The target is a Butyrivibrio transcriptional regulator containing an XRE-family helix-turn-helix domain. Its site is largely helical, with a patch of small and nonpolar residues lying among arginines and other polar side chains.

Target sequence: METNNMRAIGGRVRMLRVQKGMSQEELARKLRFGSRSMVSEFESGKRALSSANVIDYASFFDVSSDWILFGSGDKEKKEYATEVDAMLQAFYSIRNPRARKVAIEQVRALSVL

Starting minibinder, 87 residues: MSERARRIAREAVRRLRSAPDPKDPRVIAAVAREVKRRFGLSEKQAELVKEELARLVELGWIYDEPLALKMLLAYAEDYGIGEEDAQ

Predicted structure:
């Protein structure tokens, strides 16, 4: 049953907001949620975070998704995770799918140096 | 940010941290009932205190006193625990 997992995940995302000194309404605005109630429901565990919600929280608060989901590992991103995150951020800033394929081939070509 | 909310958070965390088995749901409930009595909380407010205390225990945060206080105080402020309940 996932109810206890949702309470734990809710508690961790609540901690992130509380430690930033943000209100639930302010966070709802920043993450473009429909209402303060949505944040309150996430934090109480009445509503499950989707994968997209987890990514939004992780990106906004600069923490690992694994910590949000499981409470495991470091709350802050590790240096090697930071390097991977920077690469992913640069990659996803490329909106053209053909250009993304070129970027992948360029990275692969570098691996033989 | 109410001084009454701060006193409620301090008392709840202090009592639970001082209890012999803070993970026991009956101990958590007893702490919430004593806080309810001491501060004149409604049944709904006492239930909210109990639920947040249980979560702090579940996450292991009750053992980090500054964090536990900050979280419970914020919870009290978010949900109006400790305000005069005239309505």
């Amino acid at each position: 049953m996932e109810t206890n997992n949702m309470r734990a995940i809710g508690g961790r995302v609540r901690m992130l907001r509380v430690q930033k000194g943000m209100s639930q309404e302010e966070l709802a605005r920043k993450l473009r949620f429909g209402s303060r109630s949505m944040v309150s429901e996430f934090e109480s565990g009445k509503r499950a975070l989707s994968s997209a919600n987890v990514i939004d929280y992780a990106s906004f608060f600069d923490v690992s998704s694994d910590w949000i989901l499981f409470g495991s590992g470091d709350k802050e991103k590790k240096e090697y995770a930071t390097e991977v995150d920077a690469m992913l951020q640069a990659f996803y800033s490329i909106r053209n799918p053909r250009a993304r394929k070129v970027a992948i081939e360029q990275v692969r070509a570098l691996s033989v140096l | 940010m109410s001084e009454r909310a701060r006193r409620i958070a301090r008392e709840a965390v202090r009592r639970l941290r001082s209890a012999p088995d803070p993970k026991d749901p009956r101990v958590i409930a007893a702490v919430a009932r004593e806080v309810k009595r001491r501060f004149g909380l409604s049944e709904k407010q006492a239930e909210l205190v109990k639920e947040e205390l249980a979560r702090l225990v579940e996450l292991g945060w009750i053992y980090d006193e500054p964090l536990a206080l900050k979280m419970l105080l914020a919870y009290a402020e978010d949900y109006g625990i400790g305000e005069e309940d005239a309505q």

All structures and binding outcomes here are computed predictions, and none was measured experimentally. In the starting design, binder helices 3 and 4 and the loop between them face the target from Arg7 to Val18 and reach its Ser40 and Glu43. Each step makes one change to the baseline, the best design so far, and is compared with it.

Introduced into the binder, D78N gives a predicted affinity that is severely compromised. Binder Asp78, in helix 4, forms salt bridges with target Arg14 and Arg17. Asparagine keeps the size but lacks the charge, which probably explains the loss, although the variant cannot be placed reliably on the target.

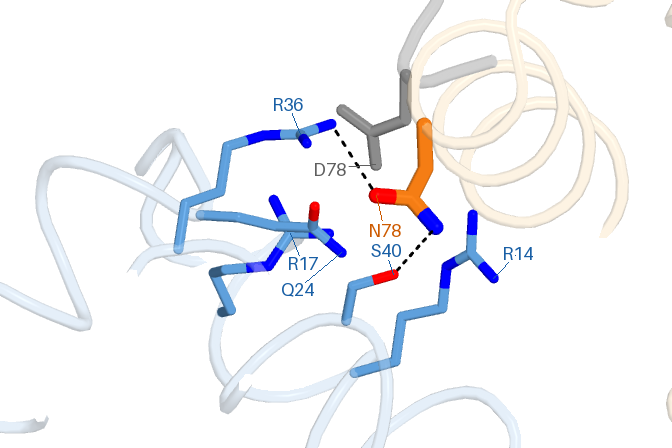
D78N is shown with the old side chain in gray, the new one in orange, and target Arg14, Arg17, Gln24, Arg36 and Ser40 in blue. Only one of the repeated predictions is pictured each time, with dashes for its possible hydrogen bonds; the text counts only contacts that most of the models share.

With K70L, the binder is expected to hold the target less avidly. Lys70 of binder helix 4 rests against target Val18. Leucine would seem to suit that nonpolar neighbor, but the modelled complex is uncertain and the contacts offer no explanation.

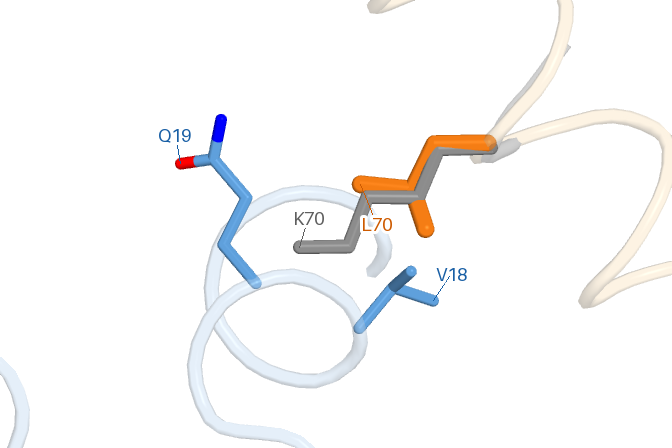
K70L is shown beside target Val18 and Gln19.

Modelling W61K suggests much poorer binding. From the binder's loop, Trp61 covers target Gly11, Arg12 and Met15. The lysine variant has no dependable placement; presumably a flexible cation replaces a broad ring badly, especially beside an arginine.

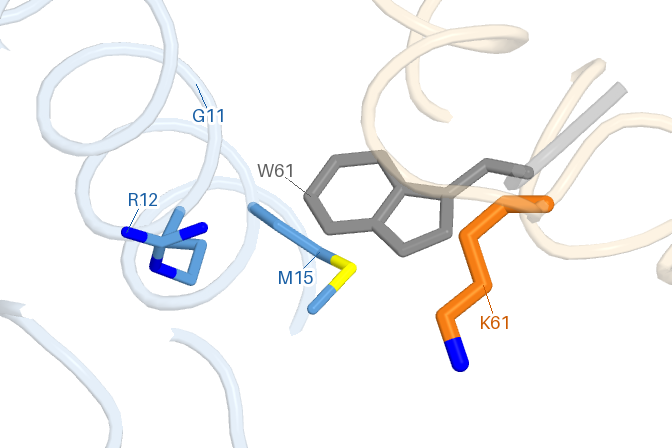
W61K appears with target Gly11, Arg12 and Met15.

E52I gives a computed affinity that is greatly reduced. Glu52 of binder helix 3 only grazes target Arg14, yet isoleucine leaves the binding mode unresolved. So little contact hardly explains the effect, though lost charge attraction may contribute.

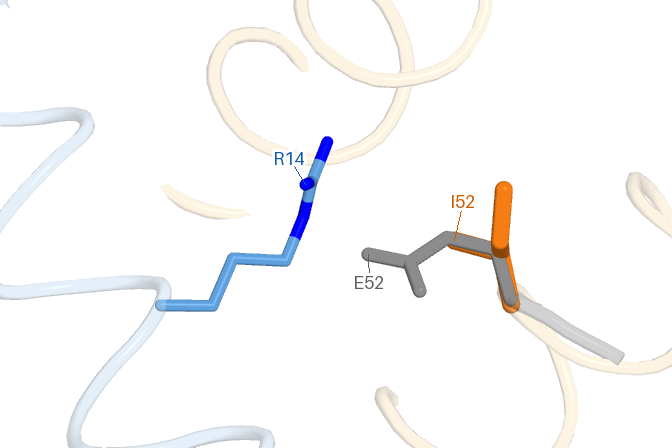
The E52I variant is laid onto the earlier design's pose, near target Arg14.

With L67A, the binder is predicted to bind less avidly. Leu67 of binder helix 4 lies against target Met15. Alanine may be too short to fill that space, but its complex is too uncertain to interpret.

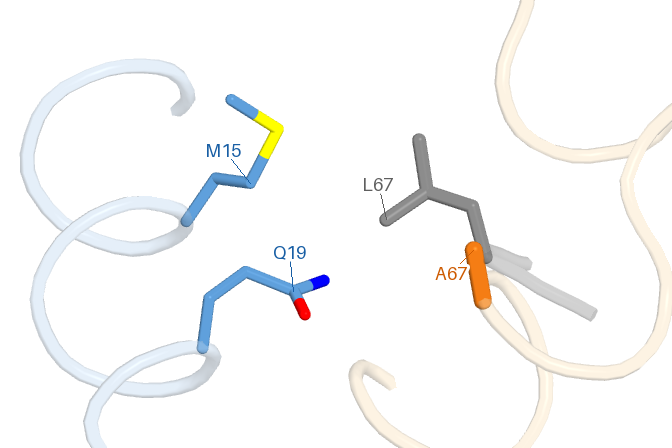
L67A is drawn with target Met15 and Gln19.

Modelling R55N suggests poorer binding. Arg55 of binder helix 3 hydrogen-bonds to the target backbone at Arg7 and Glu43 and lies over Gly11. Asparagine removes a positive charge near target Arg14 but makes only a hydrogen bond to Arg7, so the lost reach seems to outweigh any relief of repulsion.

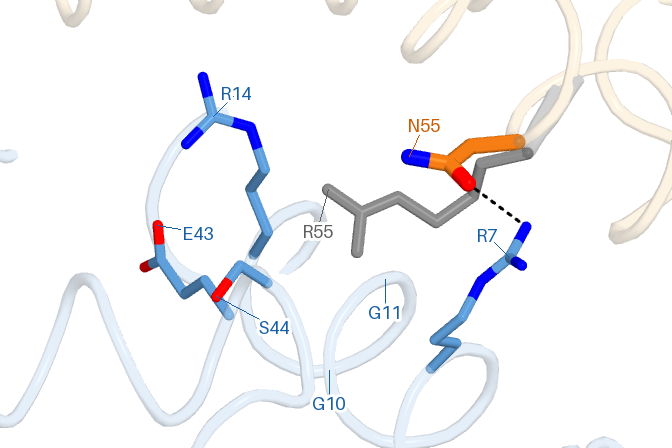
R55N is shown among target Arg7, Gly10, Gly11, Arg14, Glu43 and Ser44.

Introduced into helix 3, E58L gives a predicted affinity that is improved. Binder Glu58 forms a salt bridge with target Arg7, whereas leucine nestles against Asn4, Arg7 and Ala8. This broader packing appears to be worth more than the ion pair, even though binder Arg55 also loses its hydrogen bond to the backbone of target Glu43. E58L joins the baseline.

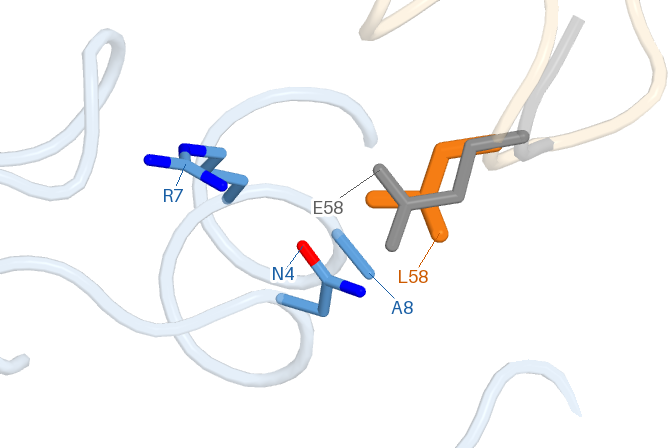
E58L appears beside target Asn4, Arg7 and Ala8.

With L67F, the binder is expected to bind less avidly. Phenylalanine meets target Met15 as leucine does, so the contacts leave the decline unexplained. The larger, flat ring may fit less comfortably.

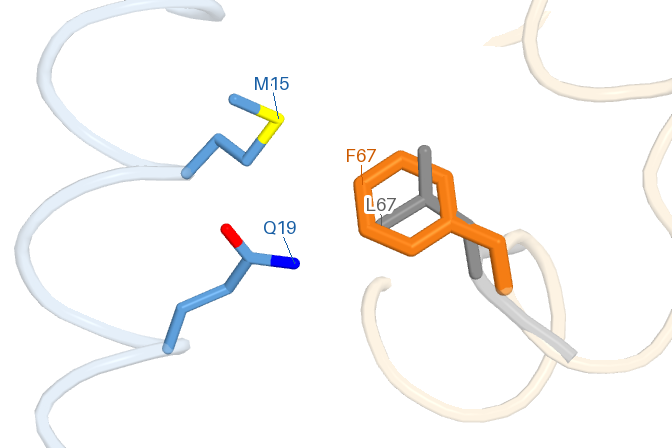
L67F is shown with target Met15 and Gln19.

Modelling D78E points to poorer binding. Glutamate keeps the salt bridges to target Arg14 and Arg17, but loses the contact with Gln24 and the backbone hydrogen bond with Arg36 that binder Asp78 makes in this baseline. Binder Tyr79 also loses a hydrogen bond to target Gln24, while binder Lys70 gains contact with target Gln19. The extra methylene probably disturbs a closely fitted polar network.

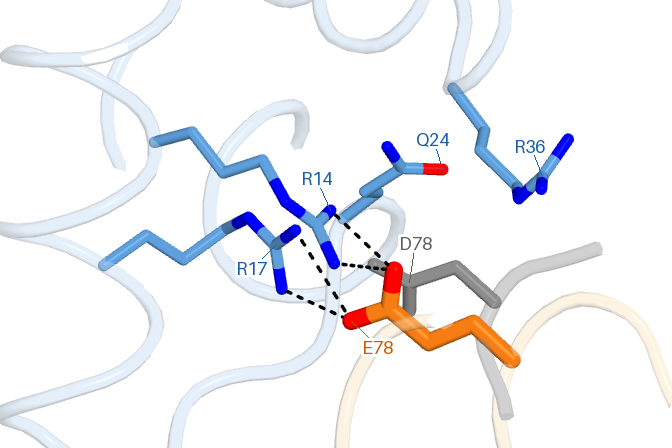
D78E is drawn with target Arg14, Arg17, Gln24 and Arg36.

L67I gives a computed affinity that is compromised. Leucine sits against target Met15, which isoleucine scarcely reaches. Since the two are isomers, shape seems to matter here as well as hydrophobicity.

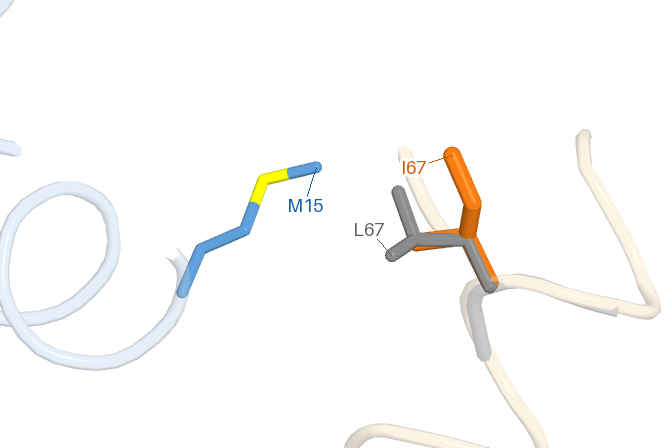
L67I is shown near target Met15, with the old binder laid onto the new pose.

With E52Q, the binder is predicted to bind far less avidly. Binder Glu52 still has only marginal contact with target Arg14, and the variant adopts no trustworthy orientation. Because similarly sized glutamine fares badly, as isoleucine does, the negative charge is the likely requirement.

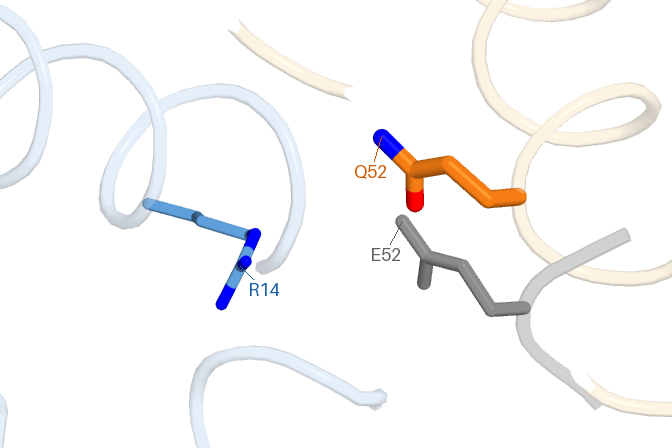
E52Q appears next to target Arg14.

Modelling Y79D suggests much poorer binding. Tyr79 of binder helix 4 hydrogen-bonds to target Gln24 and Ser40, and aspartate trades these bonds for a salt bridge with Arg14. Another ion pair apparently cannot make up for tyrosine's reach and bulk.

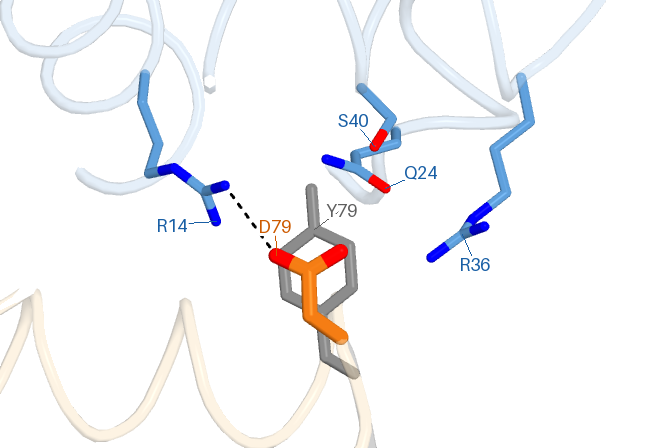
Y79D is shown with target Arg14, Gln24, Arg36 and Ser40.

Introduced at the same position, Y79F gives a predicted affinity that is reduced. Phenylalanine loses both hydrogen bonds and merely brushes target Ser40. Binder Asp78 also loses contact with target Gln24, although binder Arg55 regains its bond to the backbone of target Glu43. The hydroxyl appears useful, and the larger penalty for aspartate suggests that the ring helps too.

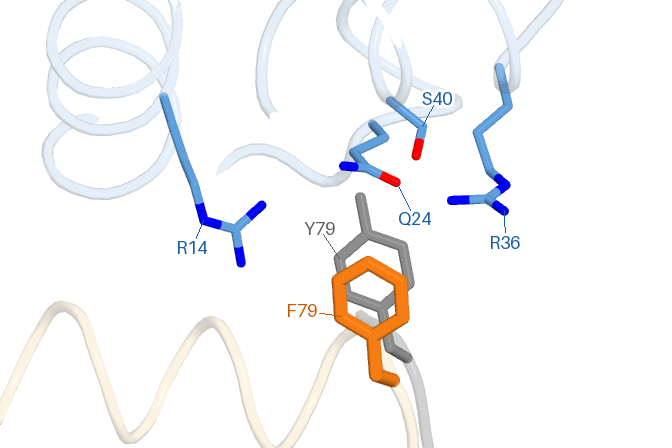
Y79F is drawn among target Arg14, Gln24, Arg36 and Ser40.

With Y75L, the binder is expected to bind far more avidly. Tyr75 of binder helix 4 leans on target Arg14, which leucine hardly contacts. Packing is also lost between binder Arg55 and target Gly11, and between binder Leu67 and target Met15. These losses do not explain the gain. Possibly the smaller side chain lets target Arg14 settle among its acidic partners, since it forms a salt bridge with binder Glu52 in the resulting model. Y75L joins E58L in the baseline.

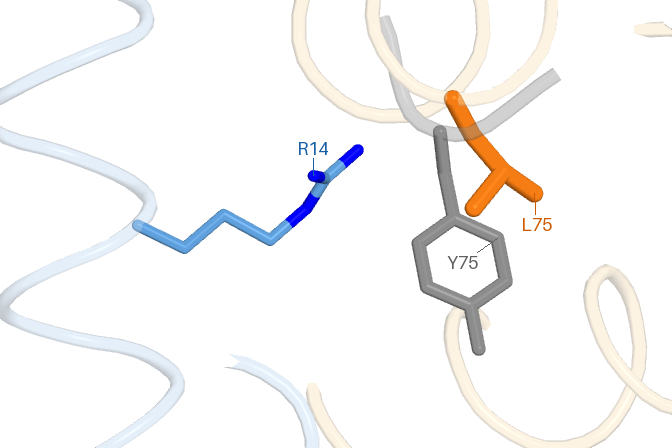
Y75L is shown beside target Arg14.

Modelling L58Y suggests poorer binding. Tyrosine retains leucine's contacts with target Asn4 and Ala8 but loses that with Arg7. A rigid ring may follow this helical surface less well.

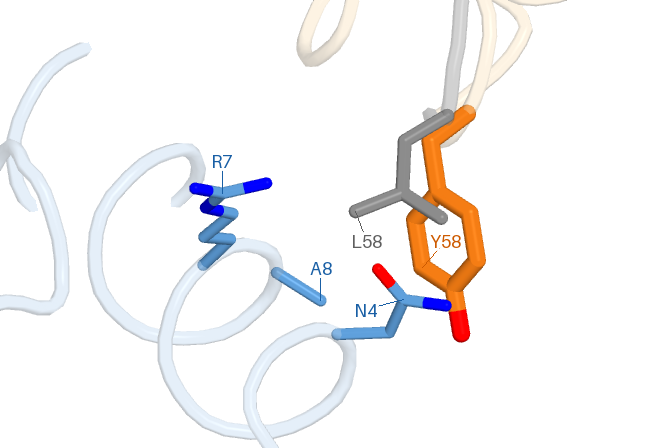
L58Y appears with target Asn4, Arg7 and Ala8.

Introduced into helix 3, L59V gives a computed affinity that is weakened. Binder Leu59 spans target Ala8, Gly11 and Arg12, whereas valine reaches only Ala8. Binder Trp61 gains contact with target Trp67, but binder Glu51 comes near the like-charged target Glu2. Reduced coverage is the likely cause, perhaps compounded by repulsion.

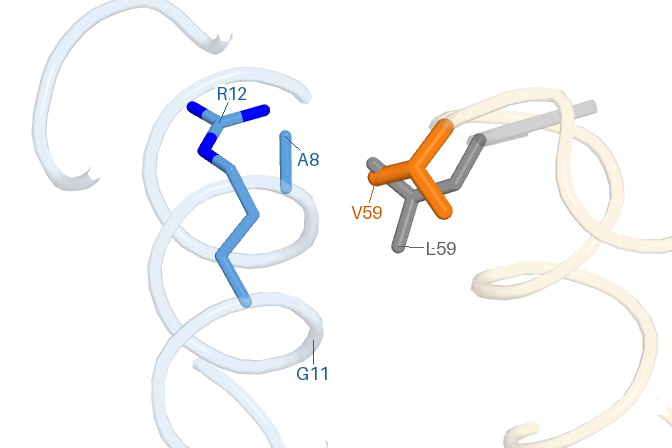
L59V is drawn with target Ala8, Gly11 and Arg12.

The best design overall carries E58L/Y75L. It is predicted to bind far better than the starting design, and its interface is modelled with confidence.

Final sequence: MSERARRIAREAVRRLRSAPDPKDPRVIAAVAREVKRRFGLSEKQAELVKEELARLVLLGWIYDEPLALKMLLALAEDYGIGEEDAQ

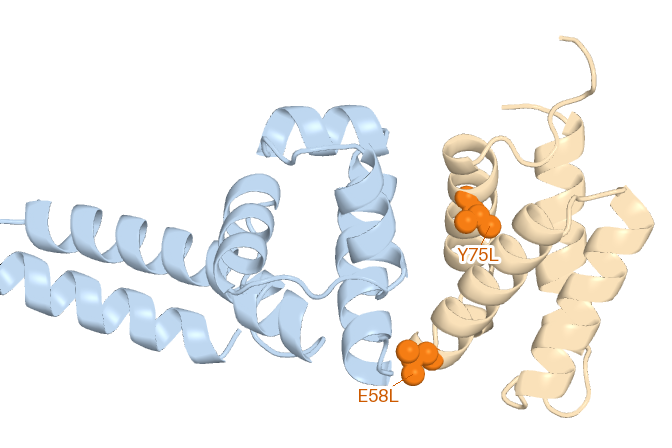
The whole final complex is shown with the target in pale blue, the binder in pale orange and the E58L/Y75L side chains as orange spheres.

The predictions favor a binder that covers the target helix from Asn4 to Val18 with well-fitted nonpolar side chains. Binder Leu58, Leu59 and Trp61 supply much of this cover, joined by Met71 and Ala74, which remain untested. Leucine is preferred to glutamate or tyrosine at binder position 58 and to valine at 59, and lysine is best avoided at 61. Binder Lys70, which finally contacts target Val18 and Gln19, is preferred to leucine. Binder Leu67 outperforms alanine, phenylalanine and isoleucine, although those comparisons precede Y75L and the loss of its contact with target Met15.

Around target Arg14 and Arg17, the predictions favor precisely placed negative charge from binder Glu52 and Asp78, with leucine rather than tyrosine at binder position 75. Binder Tyr79 supplies a hydroxyl that reaches target Gln24 and Ser40. Neutralizing either acid, lengthening Asp78, or replacing Tyr79 with phenylalanine or aspartate is expected to weaken binding.